Sequence changes in a nanobody designed against a bacterial histidine kinase

The target was a bacterial histidine kinase, or possibly one domain of it: MGCERSHPIFFVLYPLVSLHPIHELLMPHPYHLIVEGNPALIYATRGGSPQKILPILTPFLEKFWRERETFGEYADTPECLVAQLTVRFGFETAEDDFSNIRVGVRFHPEAQYLYWIGLNKDVQVWVPEESYRENPELGLKGCRQWSSS

The binder began as this nanobody (VHH): EVQLLESGGGEVQPGGSLRLSCAASGFTLSSSAMSWYRQAPGKQREWVSTIYSGSFTSYAESVKGRFTISRDNAKNTLYLQMSSLRAEDTAVYYCAKSEYPLPVPSSADDPDYWGQGTLVTVKP

Structure prediction before any mutation:
């Protein structure tokens, strides 16, 4: 029930609905959120496509930066952003009540998207290549930059 | 082609100040994290300071409060202002950049691009 996403808990009498494979097949895009200046890596096990993430992430970051500019820049900005992203994405699940998010220092080989969030307010989307999957410690060096067009 | 050229090294008395410069070409300084490293004779290379793609900066504990990293985007130049210098700060100083973004640099990192270095000598 913790970081692993599987089923709504209230469907014991309807186990097929809770275990329905269509739900898992429609959602499995594991991803990282990475903030420049902080070693923590946010990892989520599903829901990570740019079409789902960017509409949430972009307005969230616009608000975050506006607030930092209003109160001035603080030395702990990367730490604050990681904490706020963890809260925002830890409770942002599309189809159930359980968080699929973890915070650690390891790149996960199953990630399909890595979202780099720069302190210059840029967001870059990266897609793992074979070298990343073979050695995730390469980080973005094992990835190519993603483009929607 | 990425090129980095350090200058501003020299001899200084203990407690003195010195400003190092790193002229960058082949990329826009403001879009990248940039770092200073140093290497004393017979010692391993050590991370000194980083300025990130915004205005955020970080420092090795040994230089906090004494060194200030900055950049001039119009001149595409990175700076290291050093003050309260000590004999232990004697080293060749390098500016450096990685090809790919890194969350946090450390002494264990191996940046892809380095300058030639500039020698700073703090007299005993």
């Amino acid at each position: 029930m913790g970081c692993e996403r599987s089923h709504p808990i209230f469907f014991v009498l309807y186990p097929l609905v809770s275990l329905h494979p269509i739900h898992e097949l429609l959602m499995p895009h594991p991803y990282h959120l990475i903030v420049e200046g902080n070693p923590a890596l946010i990892y989520a096990t599903r829901g990570g496509s740019p079409q789902k993430i960017l509409p949430i992430l972009t307005p969230f970051l616009e608000k975050f930066w506006r607030e930092r500019e209003t109160f001035g820049e603080y030395a702990d900005t990367p730490e604050c952003l990681v904490a706020q992203l963890t809260v925002r994405f830890g409770f942002e699940t599309a189809e159930d009540d359980f968080s699929n998010i973890r915070v650690g220092v390891r790149f996960h080989p199953e990630a399909q998207y890595l979202y780099w969030i720069g302190l210059n307010k840029d967001v870059q989307v990266w897609v793992p290549e074979e070298s990343y999957r073979e050695n995730p410690e390469l980080g973005l060096k094992g990835c190519r930059q993603w483009s929607s067009s | 082609e990425v090129q980095l050229l350090e200058s501003g090294g020299g001899e200084v008395q203990p407690g003195g100040s010195l400003r190092l410069s790193c002229a960058a070409s082949g990329f826009t300084l403001s879009s990248s994290a940039m770092s200073w490293y140093r290497q004393a004779p017979g010692k391993q290379r050590e991370w000194v300071s980083t300025i990130y793609s915004g205005s955020f900066t970080s420092y090795a504990e040994s230089v906090k409060g004494r060194f200030t990293i900055s950049r001039d985007n119009a001149k595409n130049t990175l700076y290291l202002q050093m003050s309260s210098l000590r004999a232990e700060d004697t080293a060749v100083y390098y500016c450096a950049k990685s090809e790919y973004p890194l969350p946090v640099p450390s002494s264990a990192d191996d940046p892809d691009y380095w300058g030639q270095g500039t020698l700073v000598t703090v007299k005993p």

Numbering runs sequentially along each chain, without an antibody scheme. The reported gains, losses and neutral effects, like the structures behind them, were all computed rather than measured.

The site spanned strands, loops and helices of the target. In the binder's CDR2 loop, Tyr52 lay against target Glu36, Gly37 and Leu119, Ser53 hydrogen-bonded to Glu36, Leu119 and Asn120, and Phe56 rested on Pro78 and Leu119. In CDR3, Tyr100 and Pro101 covered a patch formed by target Trp116, Trp126, Leu140 and Lys141, while Pro103 and Val104 met target Ile34 and the loop from Gly37 to Pro39. Each variant was made from, and compared with, the best design so far, called the parent sequence.

The change p.Tyr52Ser in CDR2 was predicted to be very harmful. Tyrosine had packed against target Glu36, Gly37 and Leu119, and with serine the model found no reliable binding position. Serine was probably too short to cover that surface.

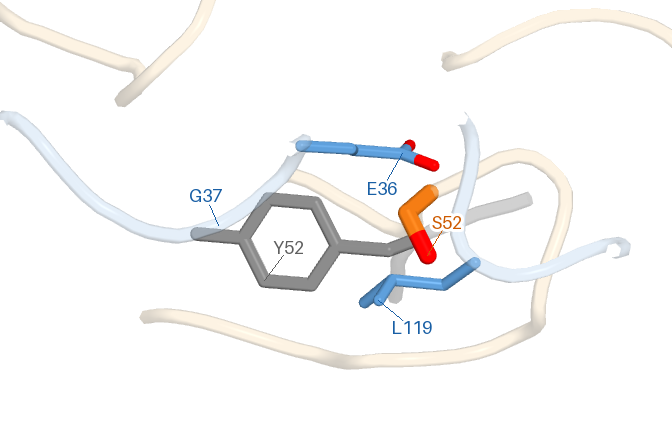
Close-up of p.Tyr52Ser, with the old side chain in gray, the new one in orange and target Glu36, Gly37 and Leu119 in blue. Dashes in these pictures mark polar contacts in a single prediction; the discussion ignores those that don't recur across predictions.

With p.Pro101Leu in CDR3, the nanobody was expected to be a much weaker binder. Proline had nestled against target Trp116, Trp126 and Leu140, whereas the variant could not be placed with confidence. Leucine is also nonpolar, so proline's compact ring or backbone restraint may have been what mattered.

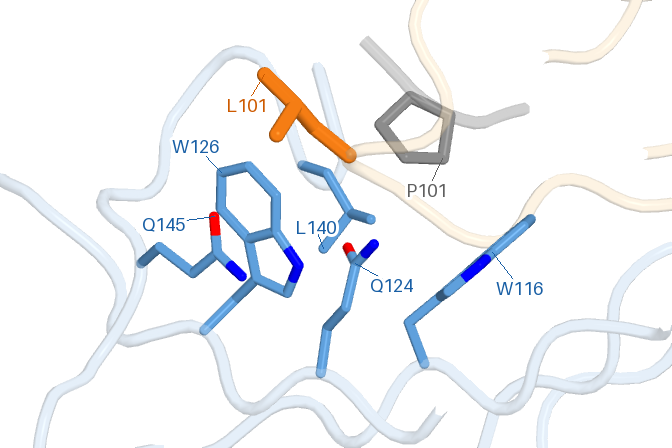
The p.Pro101Leu variant laid onto the parent's pose, near target Trp116, Trp126 and Leu140.

In CDR1, p.Ala33Lys made binding far less likely, by the model. Alanine had only grazed target Glu36. Lysine could in principle pair with that acid, but no dependable complex emerged, perhaps because a long side chain had no room.

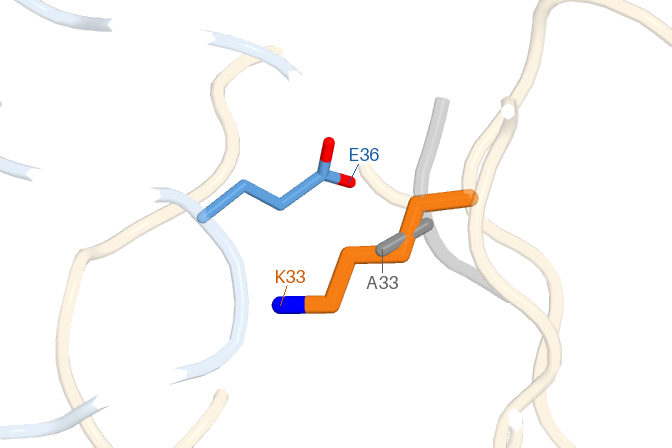
The change p.Ala33Lys beside target Glu36.

The variant p.Ser55Asn/p.Phe56Gly/p.Leu102Asp, spanning CDR2 and CDR3, was predicted to be severely harmful. Ser55 had made no lasting contact, Phe56 had covered target Pro78 and Leu119, and Leu102 had brushed target Trp116. The new binding position was uncertain. Lost nonpolar surface was a plausible cause, though no single change could be blamed.

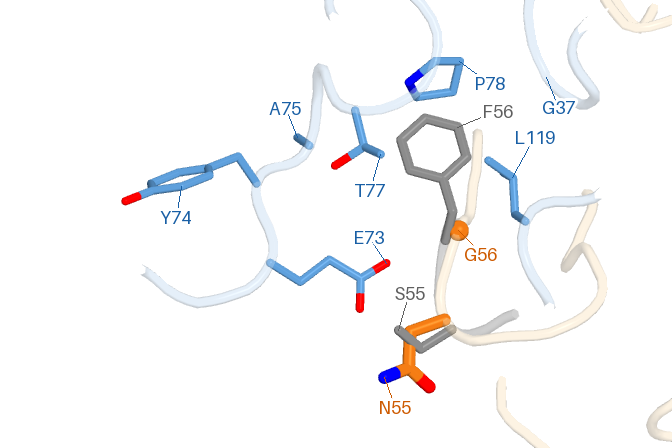
The changes p.Ser55Asn/p.Phe56Gly laid onto the parent's pose, near target Tyr74, Pro78 and Leu119.

The CDR3 change p.Pro103Trp was expected to give a weaker binder. Proline had packed on target Ile34 and shared a backbone hydrogen bond with Gly37. Tryptophan kept neither contact and only skimmed target Trp116, suggesting that its bulk displaced this part of the loop.

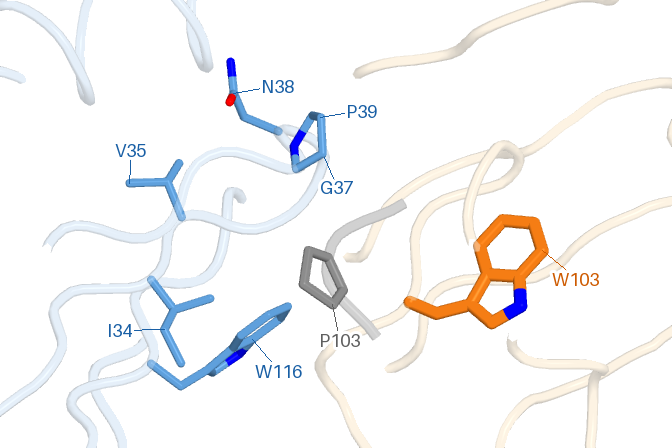
The change p.Pro103Trp with target Ile34, Gly37, Pro39 and Trp116.

By the model, p.Ser31Gly/p.Tyr52His/p.Tyr100Phe, with a change in each CDR, was less likely to bind. Gly31 lost serine's faint contact with target Asn120. His52 hydrogen-bonded to target Glu36 and still packed on it and Leu119, but no longer on Gly37. Phe100 kept tyrosine's packing partners. The smaller ring at 52 may have contributed, but its effect was not isolated.

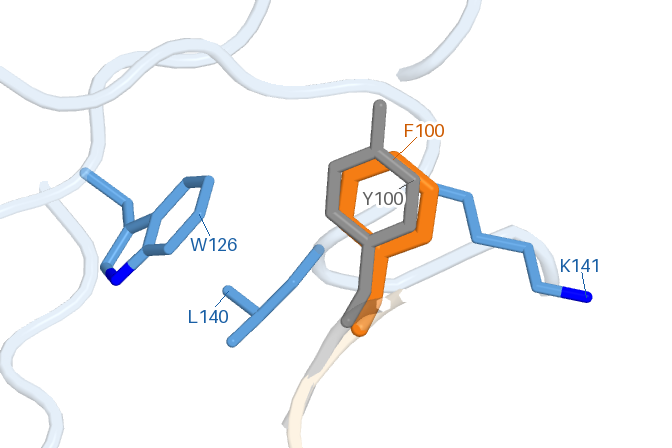
The change p.Tyr100Phe against target Trp126, Leu140 and Lys141.

Back in CDR2, p.Tyr52Arg was predicted to be highly harmful. Tyrosine's packing on target Glu36, Gly37 and Leu119 gave way to an unreliable arrangement. As with serine, losing the aromatic ring was a likely cause, and a charge opposite to that of Glu36 did not compensate.

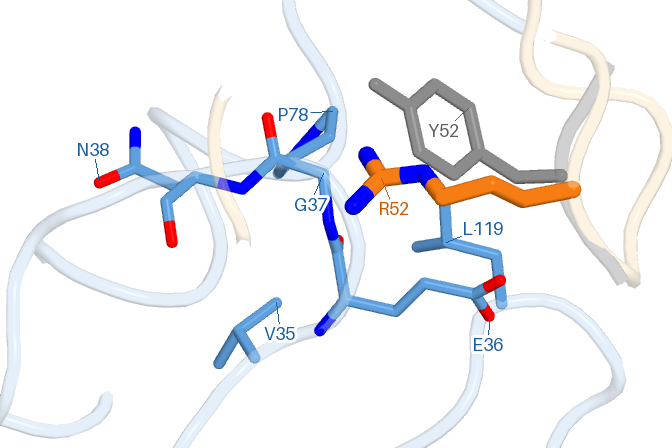
The p.Tyr52Arg variant laid onto the parent's pose, near target Glu36, Gly37 and Leu119.

The CDR3 change p.Leu102Ile was predicted to be helpful, and this variant became the parent sequence. Both residues made only glancing contact with target Trp116, so their contacts did not explain the gain. Isoleucine branches closer to the backbone and may have steadied the loop between the flanking prolines.

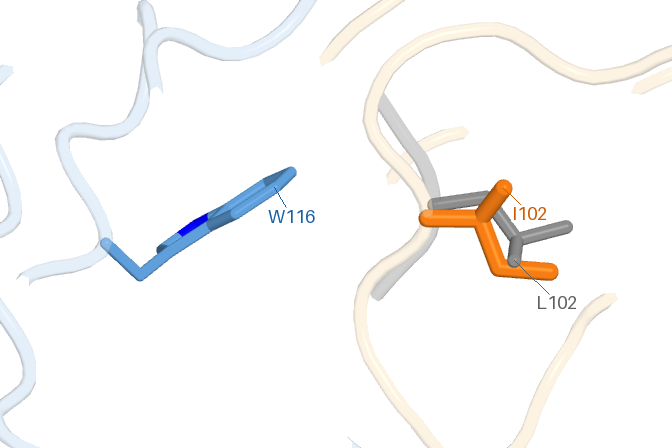
The change p.Leu102Ile beside target Trp116.

Next door, p.Pro103Tyr was expected to weaken binding. Tyrosine kept the packing on target Ile34 and the backbone bond to Gly37, and traded Trp116 for Pro39, Leu41 and Phe107. The backbone of binder Ile102 also gained a hydrogen bond to target Trp116. These broader contacts did not account for the decline. Both aromatic replacements at 103 may have suffered from losing proline's rigidity.

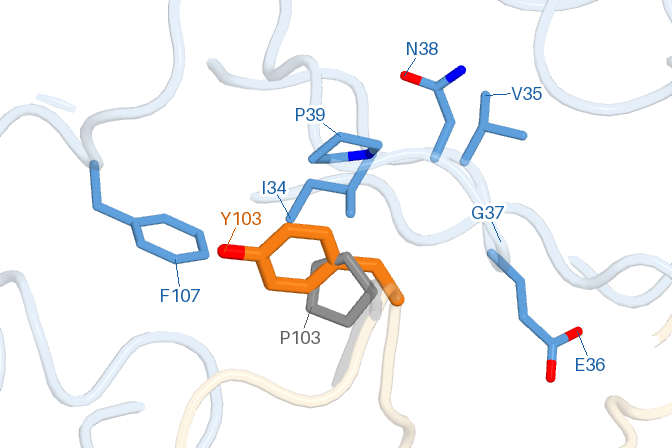
The change p.Pro103Tyr among target Ile34, Gly37, Pro39 and Phe107.

Also in CDR3, p.Tyr100Thr was predicted to be harmless but no real improvement, and it was not carried forward. Threonine stayed against target Trp126 and Lys141 while giving up Leu140. An aromatic ring therefore appeared unnecessary at this position.

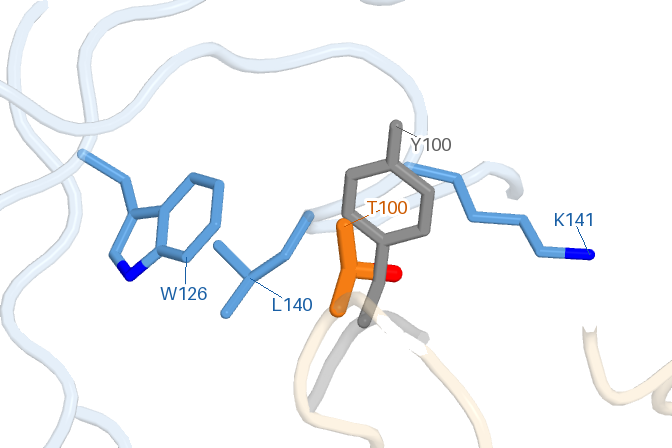
The change p.Tyr100Thr with target Trp126, Leu140 and Lys141.

At the same position, p.Tyr100Gly left the nanobody much less likely to bind, by the model. With no side chain to meet target Trp126, Leu140 and Lys141, the variant had no well-defined placement. Unlike threonine, glycine probably offered too little packing, and it may also have loosened the loop.

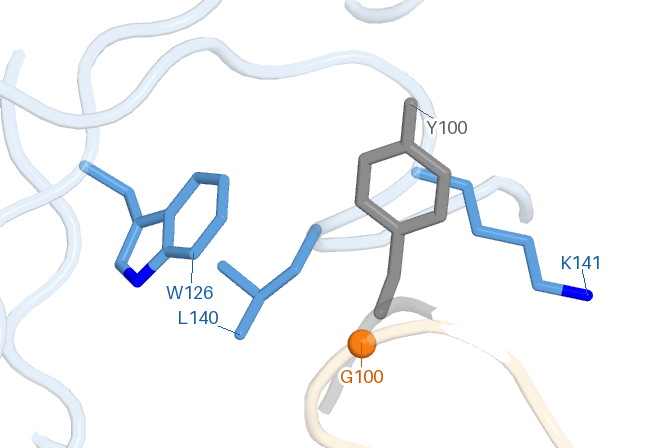
The change p.Tyr100Gly with target Trp126, Leu140 and Lys141.

The variant p.Pro101Phe was expected to be a far weaker binder. Proline's fit against target Trp116, Trp126 and Leu140 was not replaced by any convincing arrangement. Aromatic rings often pack well on tryptophan, but this result and the leucine one suggested a tight space or a need for proline's backbone shape.

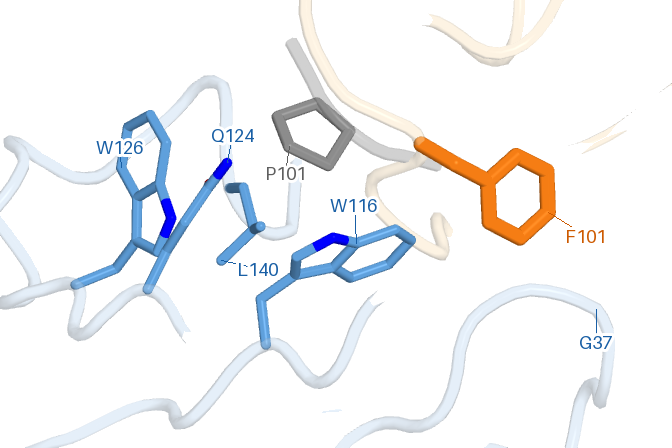
The p.Pro101Phe variant laid onto the parent's pose, near target Trp116, Trp126 and Leu140.

With p.Tyr100Lys, the nanobody was expected to be a stronger binder, and the change joined Ile102 in the parent sequence. Lysine preserved the packing on target Trp126, Leu140 and Lys141 and added hydrogen bonds to the backbone of Lys141 and Cys143. Its hydrocarbon stem presumably stood in for the ring while its amino tip reached backbone oxygens. Elsewhere, binder Phe56 regained the contact with target Pro78 seen at the start.

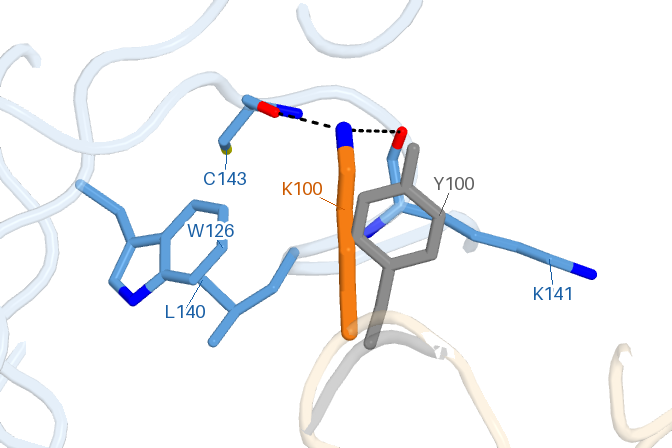
The change p.Tyr100Lys with target Trp126, Leu140, Lys141 and Cys143.

In CDR2, p.Gly54Gln was predicted to be very harmful. Glycine had lightly touched target Leu119 and Asn120. Glutamine packed on Leu119, but its binder neighbor Ser53 lost its hydrogen bonds to target Glu36 and the Leu119 backbone. Glycine's small size or backbone freedom probably let Ser53 sit where those bonds could form.

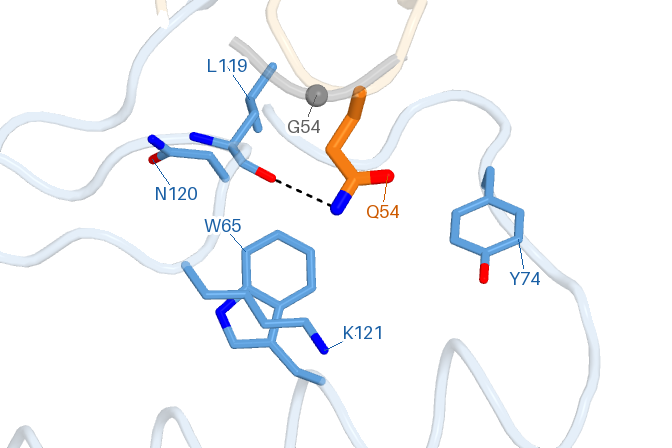
The change p.Gly54Gln near target Tyr74, Leu119 and Asn120.

Further along CDR2, p.Ser58Glu made binding much less likely, by the model. Serine had no persistent contact with the target, and the variant could not be positioned reliably, so the contacts offered no explanation.

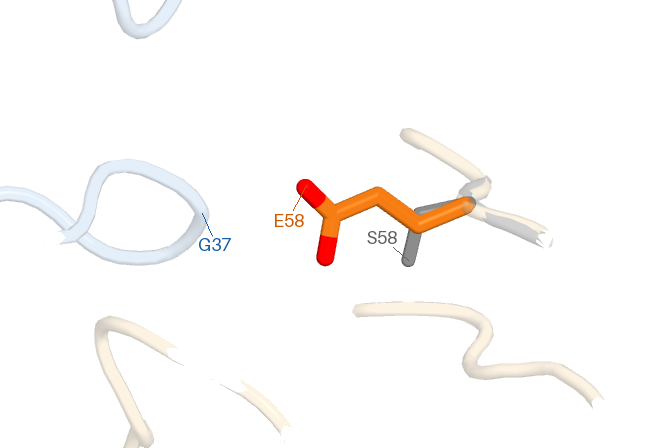
The p.Ser58Glu variant laid onto the parent's pose, near target Gly37.

The variant p.Phe56Tyr/p.Ser58Glu/p.Ser106Tyr, spanning CDR2 and CDR3, was predicted to be helpful and became the parent sequence. Tyr56 kept the packing on target Pro78 and Leu119 and extended it to Ala75. Glu58 just brushed target Gly37, and position 106 had no regular contact before or after. The longer reach of Tyr56 may have helped, but the credit belonged to the set. Glu58 alone had been predicted to be very harmful, so its effect appeared to depend on the accompanying changes.

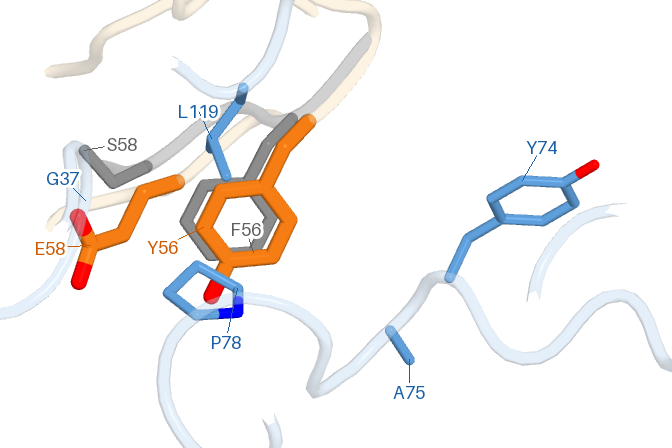
The changes p.Phe56Tyr/p.Ser58Glu with target Gly37, Ala75, Pro78 and Leu119.

Across CDR1 and CDR3, p.Met34Val/p.Lys100Tyr/p.Pro105Ala was expected to give a weaker binder. Binder positions 34 and 105 made no sustained target contact in either form. Tyr100 retained lysine's packing but lost the hydrogen bond to the backbone of target Cys143. Binder Tyr56 gained contact with target Gly37, while Tyr52 lost Leu119. Target Lys141 also lost a hydrogen bond with the backbone of binder Asp110 and a salt bridge with binder Asp112. This was consistent with a preference for Lys100, although the other changes could have contributed.

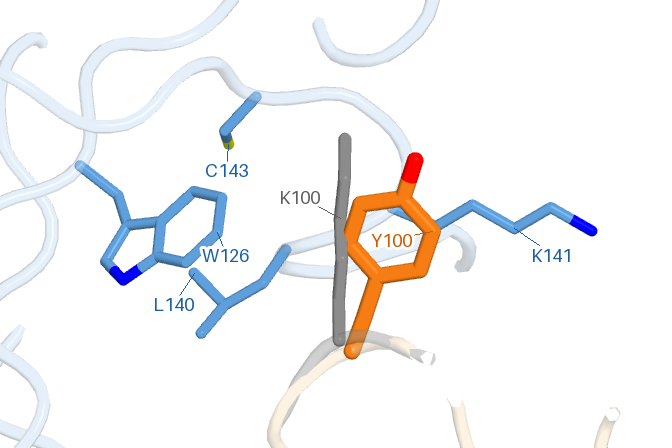
The change p.Lys100Tyr with target Trp126, Leu140, Lys141 and Cys143.

The best design overall carried p.Phe56Tyr/p.Ser58Glu/p.Tyr100Lys/p.Leu102Ile/p.Ser106Tyr. It had a confidently modelled interface and was expected to be a far stronger binder than the starting nanobody.

Its sequence was: EVQLLESGGGEVQPGGSLRLSCAASGFTLSSSAMSWYRQAPGKQREWVSTIYSGSYTEYAESVKGRFTISRDNAKNTLYLQMSSLRAEDTAVYYCAKSEKPIPVPYSADDPDYWGQGTLVTVKP

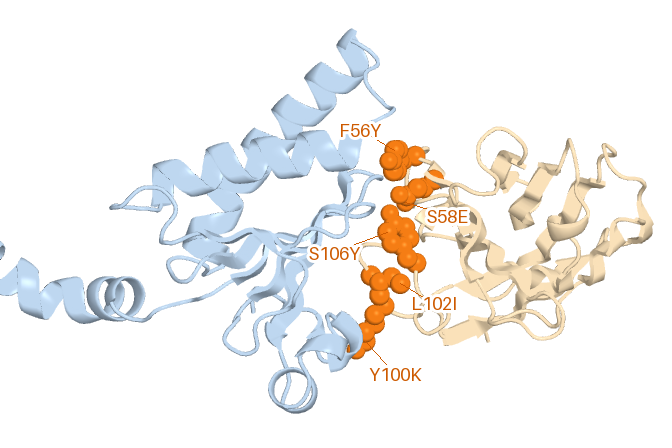
The whole final complex, with the target in pale blue, the binder in pale orange and side chains that differ from the start as orange spheres.

For this target, the predictions favored a CDR2 that combined aromatic packing with a small polar anchor. That meant Tyr52 over target Glu36, Gly37 and Leu119, a ring at 56 against Pro78 and Leu119, and Ser53 bonding to Glu36, Leu119 and Asn120, with Gly54 beside it. Tyr56, Glu58 and Tyr106 were supported only as a group.

In CDR3, they favored lysine at 100, which could both pack on target Trp126, Leu140 and Lys141 and reach the Cys143 backbone. They also preferred proline at 101 against the target's tryptophans, isoleucine at 102, and proline at 103 against target Ile34 and Gly37. Binder Val104 covered the target loop from Gly37 to Pro39, and Asp110 and Asp112 engaged target Lys141, though none of these was varied. The predictions argued against larger residues at 54, 101 and 103, against removing the ring at 52 or the whole side chain at 100, and against placing a positive charge at 33 or 52 merely because target Glu36 lay nearby.